User: The target is the flagellar protein FlbD from Microbacterium: MITVTRLDHTRFAVNPDLVERIQESPDTTLHMIDGHVYVISESMDAVIDLIVTYRARVLSAAQAMTGVPITGESVDGRAEV
The starting antibody Fv is: VH: QVQLVQSGAEVKKPGSSVKVSCKASGGSSDVLYISWVRQAPGQGLEWMGWILLARGSTNYAQKFQGRVIITADESSNTAYMELNSLKSEDTAVYYCAKLPTTTVNGHPEITGPYLDIWGQGTMVTVSS VL: DIVLTQTPLSLPVSLGDQASISCRSSQSLLTSSGSNRLHWYLQKPGQSPKLLIYKASNRASGVPDRFSGSGSGTDFTLKISRVEAEDLGVYFCSQDDYTFPHTFGAGTKLELK

Modelled complex:
């Protein structure tokens, strides 16, 4: 889920997997696969960054659950720690 | 249900300008995109441009860029289309139209990408 | 620019005939979600256009079952199974580029022989 802002300044969460297209003409609109269109205050680039950050957080959380460091600074695959 | 009511017919001379109004009977300006579409006698439909009432942000069809000015008065829920340097070829019916909207949990939303509600049209005749 | 080409431009019919109107797009209107960004409008004499079919095949509210839309990508068809007097007028296909800009076909006039 990513959080975006309506033009009345209220916030809501949207599932980025259900966004078919982001358009900026010139207002930013999220075109949902069900045909709904959300008019939002964030720029297209800001929404893309929110989606990238969301996916990065999912990967980081998954790695934290396994105990494997995200940075990969271990050069030795036999660590007993 | 939102309705669109346009200003009355106009007769203009070549080289003058015309300004047509389109008043929405409700709806939230935050999702109220008003498109302008014209139809010359016996001809098809031409999309001219659109405006979002809440921001006054516009997008114009390339053919009309530089000749059309679309504006809004958010307080009255009214859009205006001004066409400058009129020629006889500009004789047409001018329509305004909107996207479908609904209210979900007190928030207005656009529910489709097509023009579902059209104004009654405004005949503009350009003759010497 | 997306160009919509309608055929025929004039379609003379008798009441009760089946009618078929074609719309061809210069670019695919098929979206990544599998829907088509093509719509049909009917303009009856002296009236503003009214939505008939959206997303190629979905009838708008109040549109009779005798109207059906089909096609995908670049080739689309509107069919009327039995033409009635109230169906006479000009039919336009239209595309949206996710709401903006809109373009229209030149129209097909459905008229009595």
């Amino acid at each position: 889920m990513i959080t975006v802002t309506r033009l009345d300044h209220t916030r809501f969460a949207v599932n980025p997997d259900l966004v078919e297209r982001i358009q900026e003409s010139p207002d930013t609109t999220l075109h949902m696969i069900d045909g709904h269109v959300y008019v939002i205050s964030e720029s297209m680039d800001a929404v893309i960054d929110l989606i990238v950050t969301y996916r990065a957080r999912v990967l980081s959380a998954a790695q934290a659950m396994t105990g494997v460091p995200i940075t990969g600074e271990s050069v030795d695959g036999r660590a007993e720690v | 249900q939102v309705q669109l009511v346009q200003s009355g017919a106009e007769v203009k001379k070549p080289g003058s300008s015309v300004k047509v109004s389109c008043k929405a009977s409700g709806g939230s300006s935050d999702v109220l995109y008003i498109s302008w579409v014209r139809q010359a006698p016996g001809q098809g439909l031409e999309w001219m441009g659109w405006i979002l009432l809440a921001r006054g942000s516009t997008n114009y069809a390339q053919k009309f860029q530089g000749r059309v000015i679309i504006t809004a008065d958010e307080s009255s829920n009214t859009a205006y289309m001004e066409l400058n340097s009129l020629k006889s070829e500009d004789t047409a019916v001018y329509y305004c139209a909107k996207l479908p909207t609904t209210t979900v949990n007190g928030h207005p939303e656009i529910t489709g990408p097509y023009l579902d509600i059209w104004g009654q049209g405004t005949m503009v005749t350009v003759s010497s | 620019d997306i160009v919509l080409t309608q055929t025929p431009l004039s379609l003379p019919v008798s009441l009760g005939d089946q009618a078929s109107i074609s719309c061809r797009s210069s670019q695919s209107l098929l979206t990544s979600s599998g829907s088509n960004r093509l719509h049909w409008y009917l303009q009856k004499p002296g009236q503003s256009p009214k939505l008939l079919i959206y997303k190629a095949s979905n009838r708008a509210s109040g549109v009779p079952d005798r109207f059906s839309g089909s096609g995908s990508g670049t080739d689309f068809t509107l069919k009327i199974s039995r033409v009635e007097a109230e169906d006479l007028g000009v039919y336009f296909c239209s595309q949206d580029d996710y709401t903006f800009p809109h373009t229209f076909g030149a129209g097909t006039k459905l008229e009595l022989k």
How does it sit?

Advisor: Antibody residues carry HC (heavy chain) or LC (light chain), numbered sequentially along each; unlabelled residues are the target's. HC CDR3 makes backbone hydrogen bonds with Gly35 and Val37, CDR2 meets Asp27, and the LC loops cover Glu20 through Gln23. All structures and effects here are computational predictions, unconfirmed by experiment.

User: What about HC D30Y with LC Y98W?

Advisor: HC Asp30 touches Leu7 near the like-charged Asp8; LC Tyr98 contacts Glu20, Arg21, Gln23 and His31. The pair is expected to enhance affinity and becomes the baseline. HC Tyr30 lies against Leu7 and Asp8, while LC Trp98 spans Gln23, Thr29, His31 and Val37. Relieved repulsion or the broader ring could explain it.

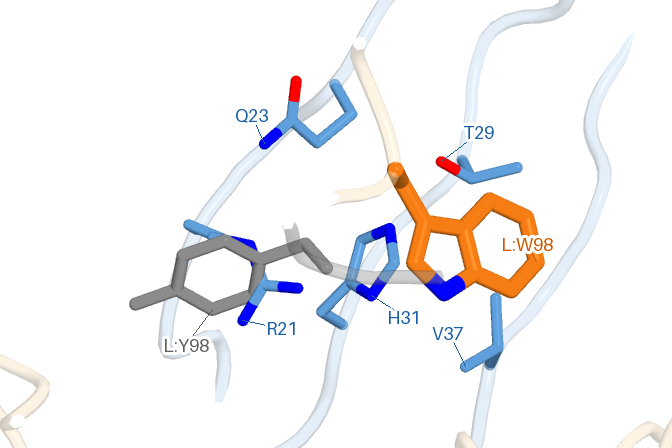
LC Y98W near Gln23, Thr29 and His31, with old side chains gray, new ones orange and target residues blue. Dashes in these pictures mark polar contacts in a single prediction; the text follows the consensus of the predictions, so the two can differ.

User: And HC V31G with HC I110V?

Advisor: HC Val31 has no lasting contact; HC Ile110 pairs backbones with Val37. This variant is expected to reduce affinity sharply. That pairing disappears, along with LC hydrogen bonds to Glu20, perhaps because flexible glycine lets the loops shift.

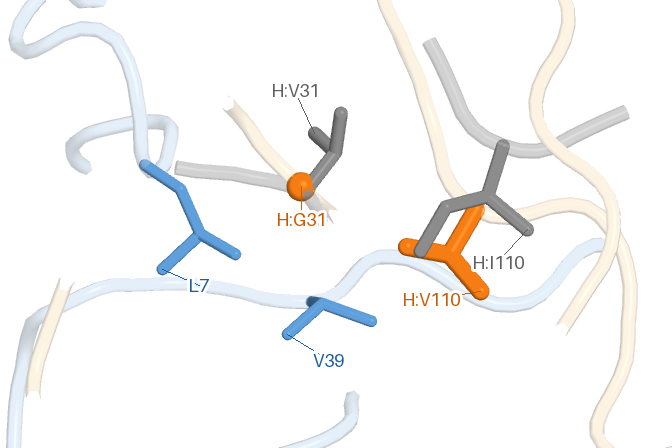
HC V31G and I110V with Leu7 and Val39.

User: HC L52D with LC R37P?

Advisor: HC Leu52, in CDR2, rests on Asp27; LC Arg37 sits near Arg21. Together they are expected to reduce affinity greatly. HC Asp52 faces Asp27, probably repelling it, while LC Pro37 makes no stable contact and may distort CDR1.

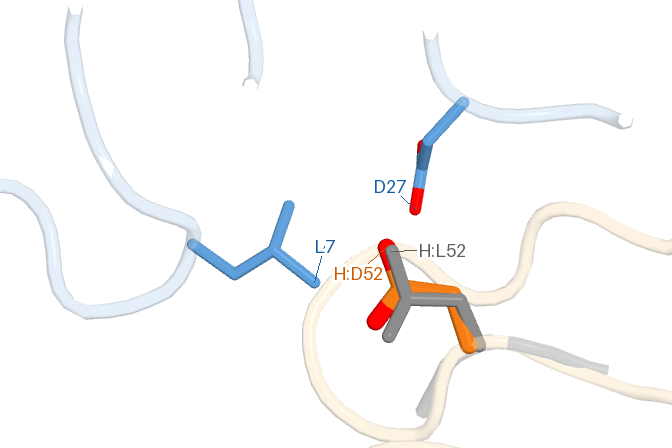
HC L52D with Leu7 and Asp27.

User: HC S57R with LC T31Y?

Advisor: HC Ser57 hydrogen-bonds to Asp27, and LC Thr31 to Glu20. The edits are expected to reduce affinity. HC Arg57 gains a salt bridge to Asp27, but HC Tyr33 loses its bond there, and LC Tyr31 merely leans on Glu20 and Arg21. The lost hydrogen bonds may outweigh the gain.

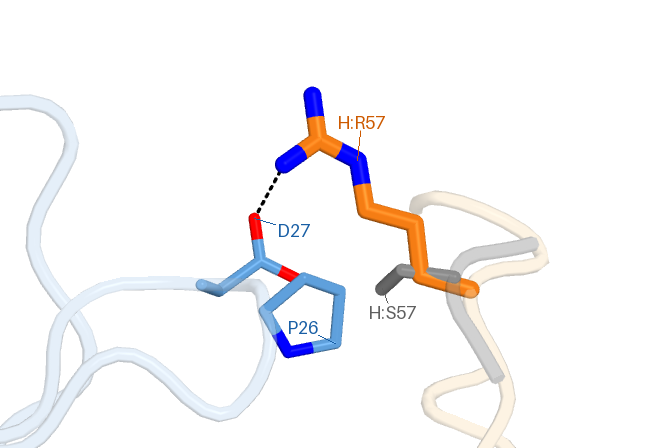
HC S57R with Pro26 and Asp27.

User: What do HC Y33A and HC E109L do?

Advisor: HC Tyr33 bonds to Asp27; HC Glu109 lies against His36 and Tyr38. This combination is expected to reduce affinity severely. No reliable binding mode emerges, so contacts cannot explain it.

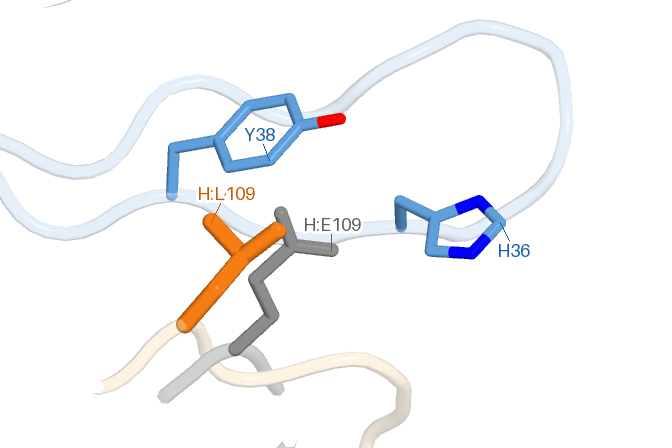
HC E109L with His36 and Tyr38.

User: HC I110V with LC W98F?

Advisor: Both HC Ile110 and LC Trp98 touch Val37, the latter also His31. The variant is expected to reduce affinity. HC Val110 keeps the backbone pairing and LC Phe98 still reaches His31, but HC Tyr33 releases Asp27. Smaller side chains may fit less snugly.

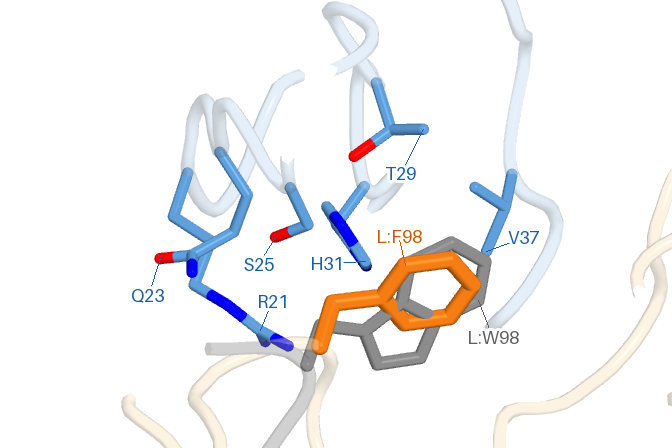
LC W98F with Gln23, Ser25, His31 and Val37.

User: LC S33G with LC P101R?

Advisor: LC Ser33 hydrogen-bonds to Glu20; LC Pro101, in CDR3, has no regular partner. These edits are expected to enhance affinity and join the baseline. LC Gly33 binds Glu20 through its backbone, and LC Trp98 shifts toward Glu20 and Arg21. LC Arg101 stays off the target, so the loops may simply settle better.

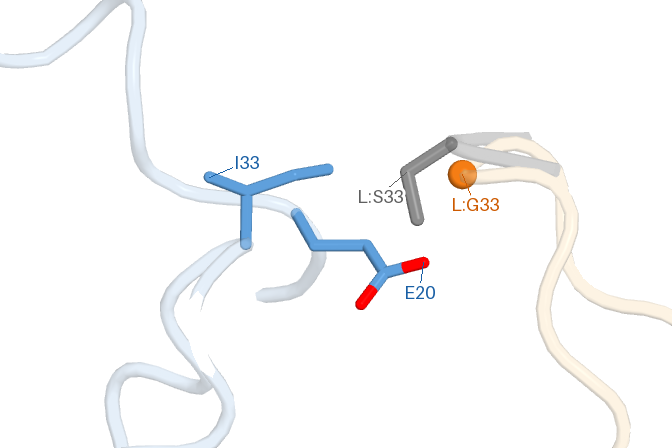
LC S33G with Glu20 and Ile33.

User: HC T111L with LC S32T?

Advisor: HC Thr111 touches His36, and LC Ser32 grazes Glu20. Affinity is expected to stay about level, so the baseline stands. HC Leu111 keeps His36; LC Thr32 bonds to Glu20, possibly offset by LC Trp98 leaving Gln23.

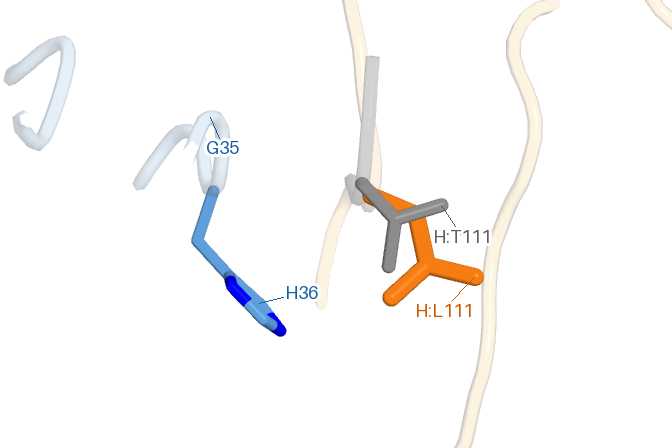
HC T111L with Gly35 and His36.

User: HC L52T with LC S35T?

Advisor: HC Leu52 borders Asp27; LC Ser35 has no consistent contact. They are expected to reduce affinity markedly. HC Thr52 hardly reaches Asp27, and LC Thr35 gains nothing. Leucine's bulk may matter, though these small changes explain little.

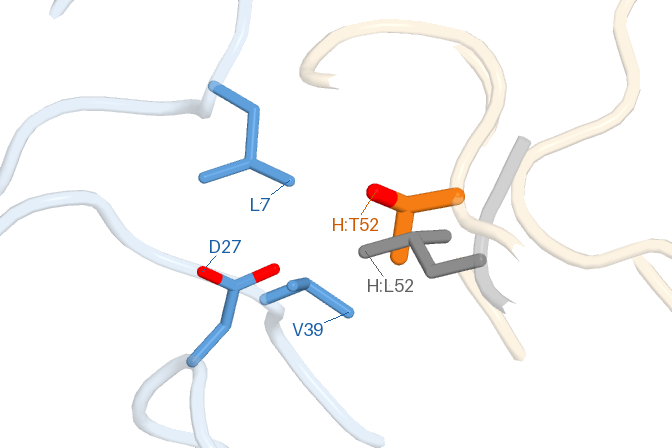
HC L52T with Leu7, Asp27 and Val39.

User: How about HC E109V with LC T99S?

Advisor: HC Glu109 meets His36 and Tyr38; LC Thr99 meets Gln23 and Ser25. This pair is expected to enhance affinity and is carried forward. HC Val109 keeps both partners, while LC Ser99 retains only Gln23. Valine may suit the strand pairing next door and avoid burying a charge, but neither edit is isolated.

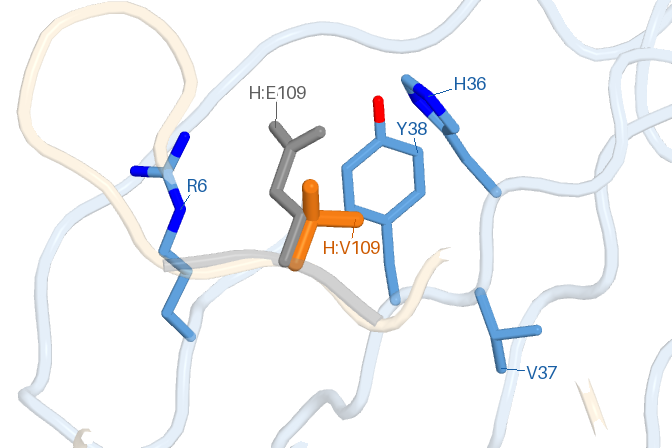
HC E109V with His36, Val37 and Tyr38.

User: HC Y30L with LC W98Y?

Advisor: HC Tyr30 covers Leu7 and Asp8; LC Trp98 covers Glu20, Arg21, Gln23 and His31. Little change in affinity is expected, and the baseline stays. Both replacements keep those partners, and LC Tyr98 adds a hydrogen bond to Glu20, suggesting some latitude at both positions.

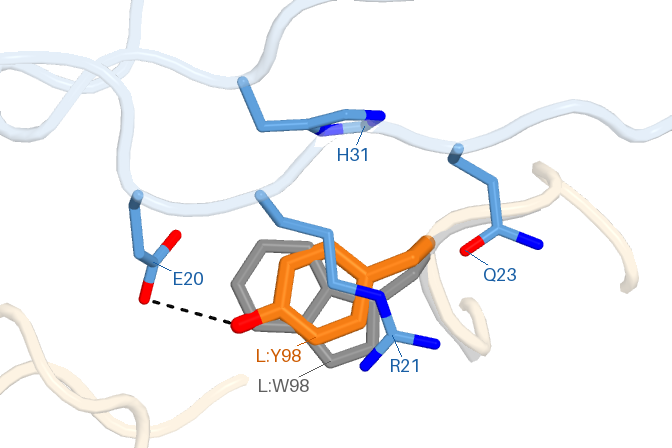
LC W98Y with Glu20, Arg21, Gln23 and His31.

User: HC V109L with LC W98K?

Advisor: HC Val109 adjoins His36 and Tyr38, and LC Trp98 lies across Arg21 and His31. The edits are expected to reduce affinity steeply. No trustworthy complex is predicted. Lysine may be repelled by Arg21, though both variants containing HC Leu109 share this result.

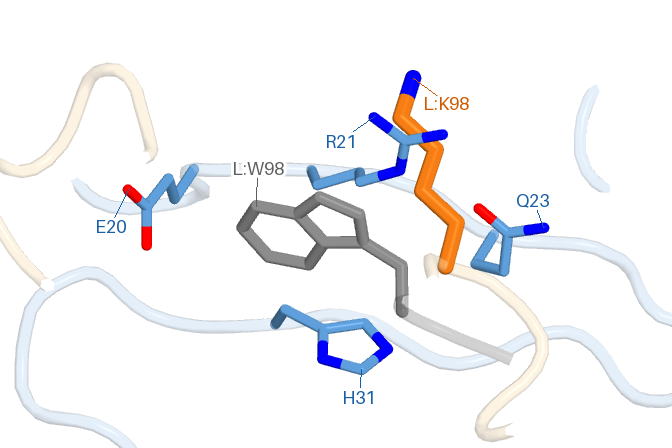
LC W98K with Glu20, Arg21, Gln23 and His31.

User: HC R55P with LC T31F?

Advisor: HC Arg55 touches Leu7 and salt-bridges Asp27; LC Thr31 bonds to Glu20. This variant is expected to reduce affinity. HC Pro55 and LC Phe31 only brush those partners, probably because neither side chain can hydrogen-bond to a carboxylate.

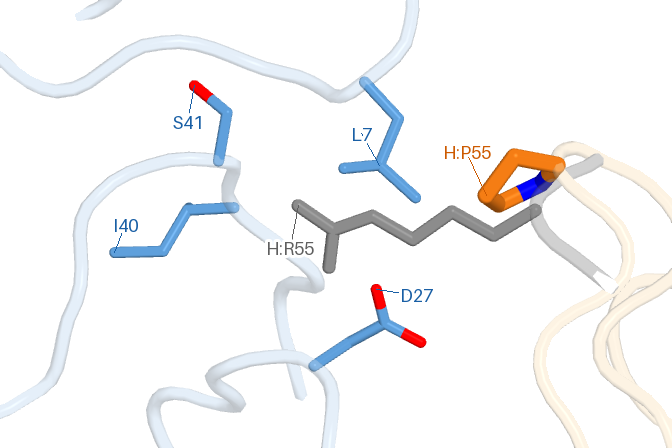
HC R55P with Leu7 and Asp27.

User: HC Y33N with HC I110F?

Advisor: HC Tyr33 bonds to Asp27 and touches Val39; HC Ile110 pairs with Val37. These are expected to reduce affinity substantially. HC Phe110 preserves the pairing and adds Val39, but HC Asn33 loses both partners, likely being too short.

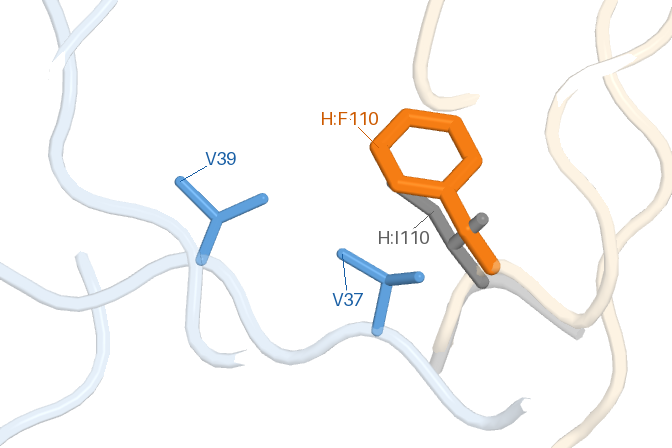
HC I110F with Val37 and Val39.

User: HC Y30M with HC Y33K?

Advisor: HC Tyr30 rests on Leu7 and Asp8; HC Tyr33 links Asp27 and Val39. The pair is expected to reduce affinity. HC Met30 keeps its contacts, while HC Lys33 salt-bridges Asp27 but misses Val39, suggesting that charge cannot replace the ring.

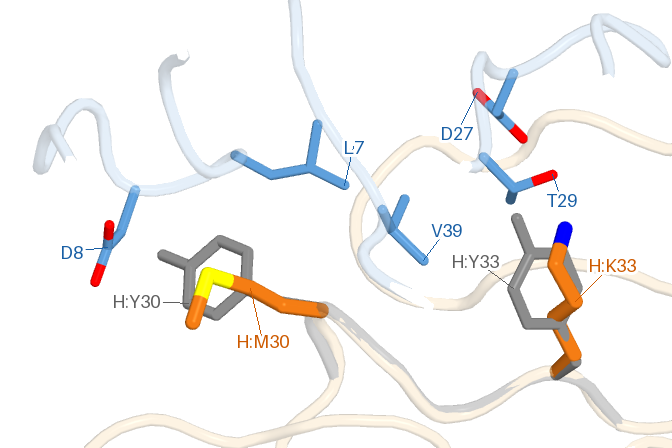
HC Y30M and Y33K with Leu7, Asp8, Asp27 and Val39.

User: Which design is best, and what does this target want?

Advisor: The best carries HC D30Y and E109V with LC S33G, Y98W, T99S and P101R. It is expected to enhance affinity greatly over the start, with a confidently predicted interface.

Its sequence is: VH: QVQLVQSGAEVKKPGSSVKVSCKASGGSSYVLYISWVRQAPGQGLEWMGWILLARGSTNYAQKFQGRVIITADESSNTAYMELNSLKSEDTAVYYCAKLPTTTVNGHPVITGPYLDIWGQGTMVTVSS VL: DIVLTQTPLSLPVSLGDQASISCRSSQSLLTSGGSNRLHWYLQKPGQSPKLLIYKASNRASGVPDRFSGSGSGTDFTLKISRVEAEDLGVYFCSQDDWSFRHTFGAGTKLELK

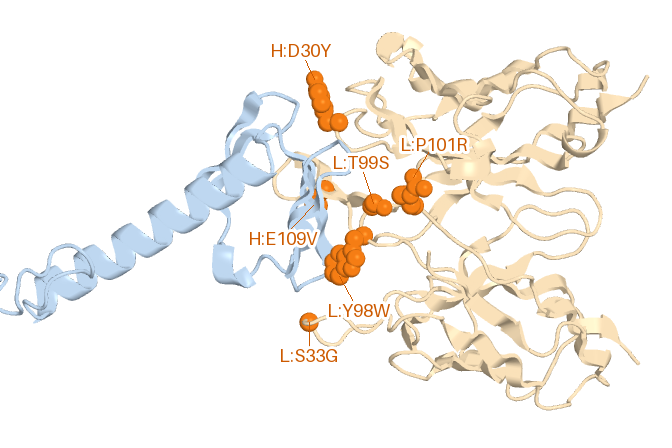
The final complex, with the target pale blue, the binder pale orange and changed side chains as orange spheres.

Although edits come in pairs, blurring individual credit, the predictions favor surrounding Asp27 with HC Tyr33, Leu52, Arg55 and Ser57, and offering Glu20 hydrogen bonds from small residues at LC 31 to 33. They favor HC Val109 against His36 and Tyr38, HC Ile110 pairing with Val37, tyrosine or leucine at HC 30 over Leu7, and tryptophan or tyrosine at LC 98 over His31. They disfavor acids beside Asp8 or Asp27, aromatics at LC 31, leucine at HC 109, lysine at LC 98 and replacing HC Tyr33.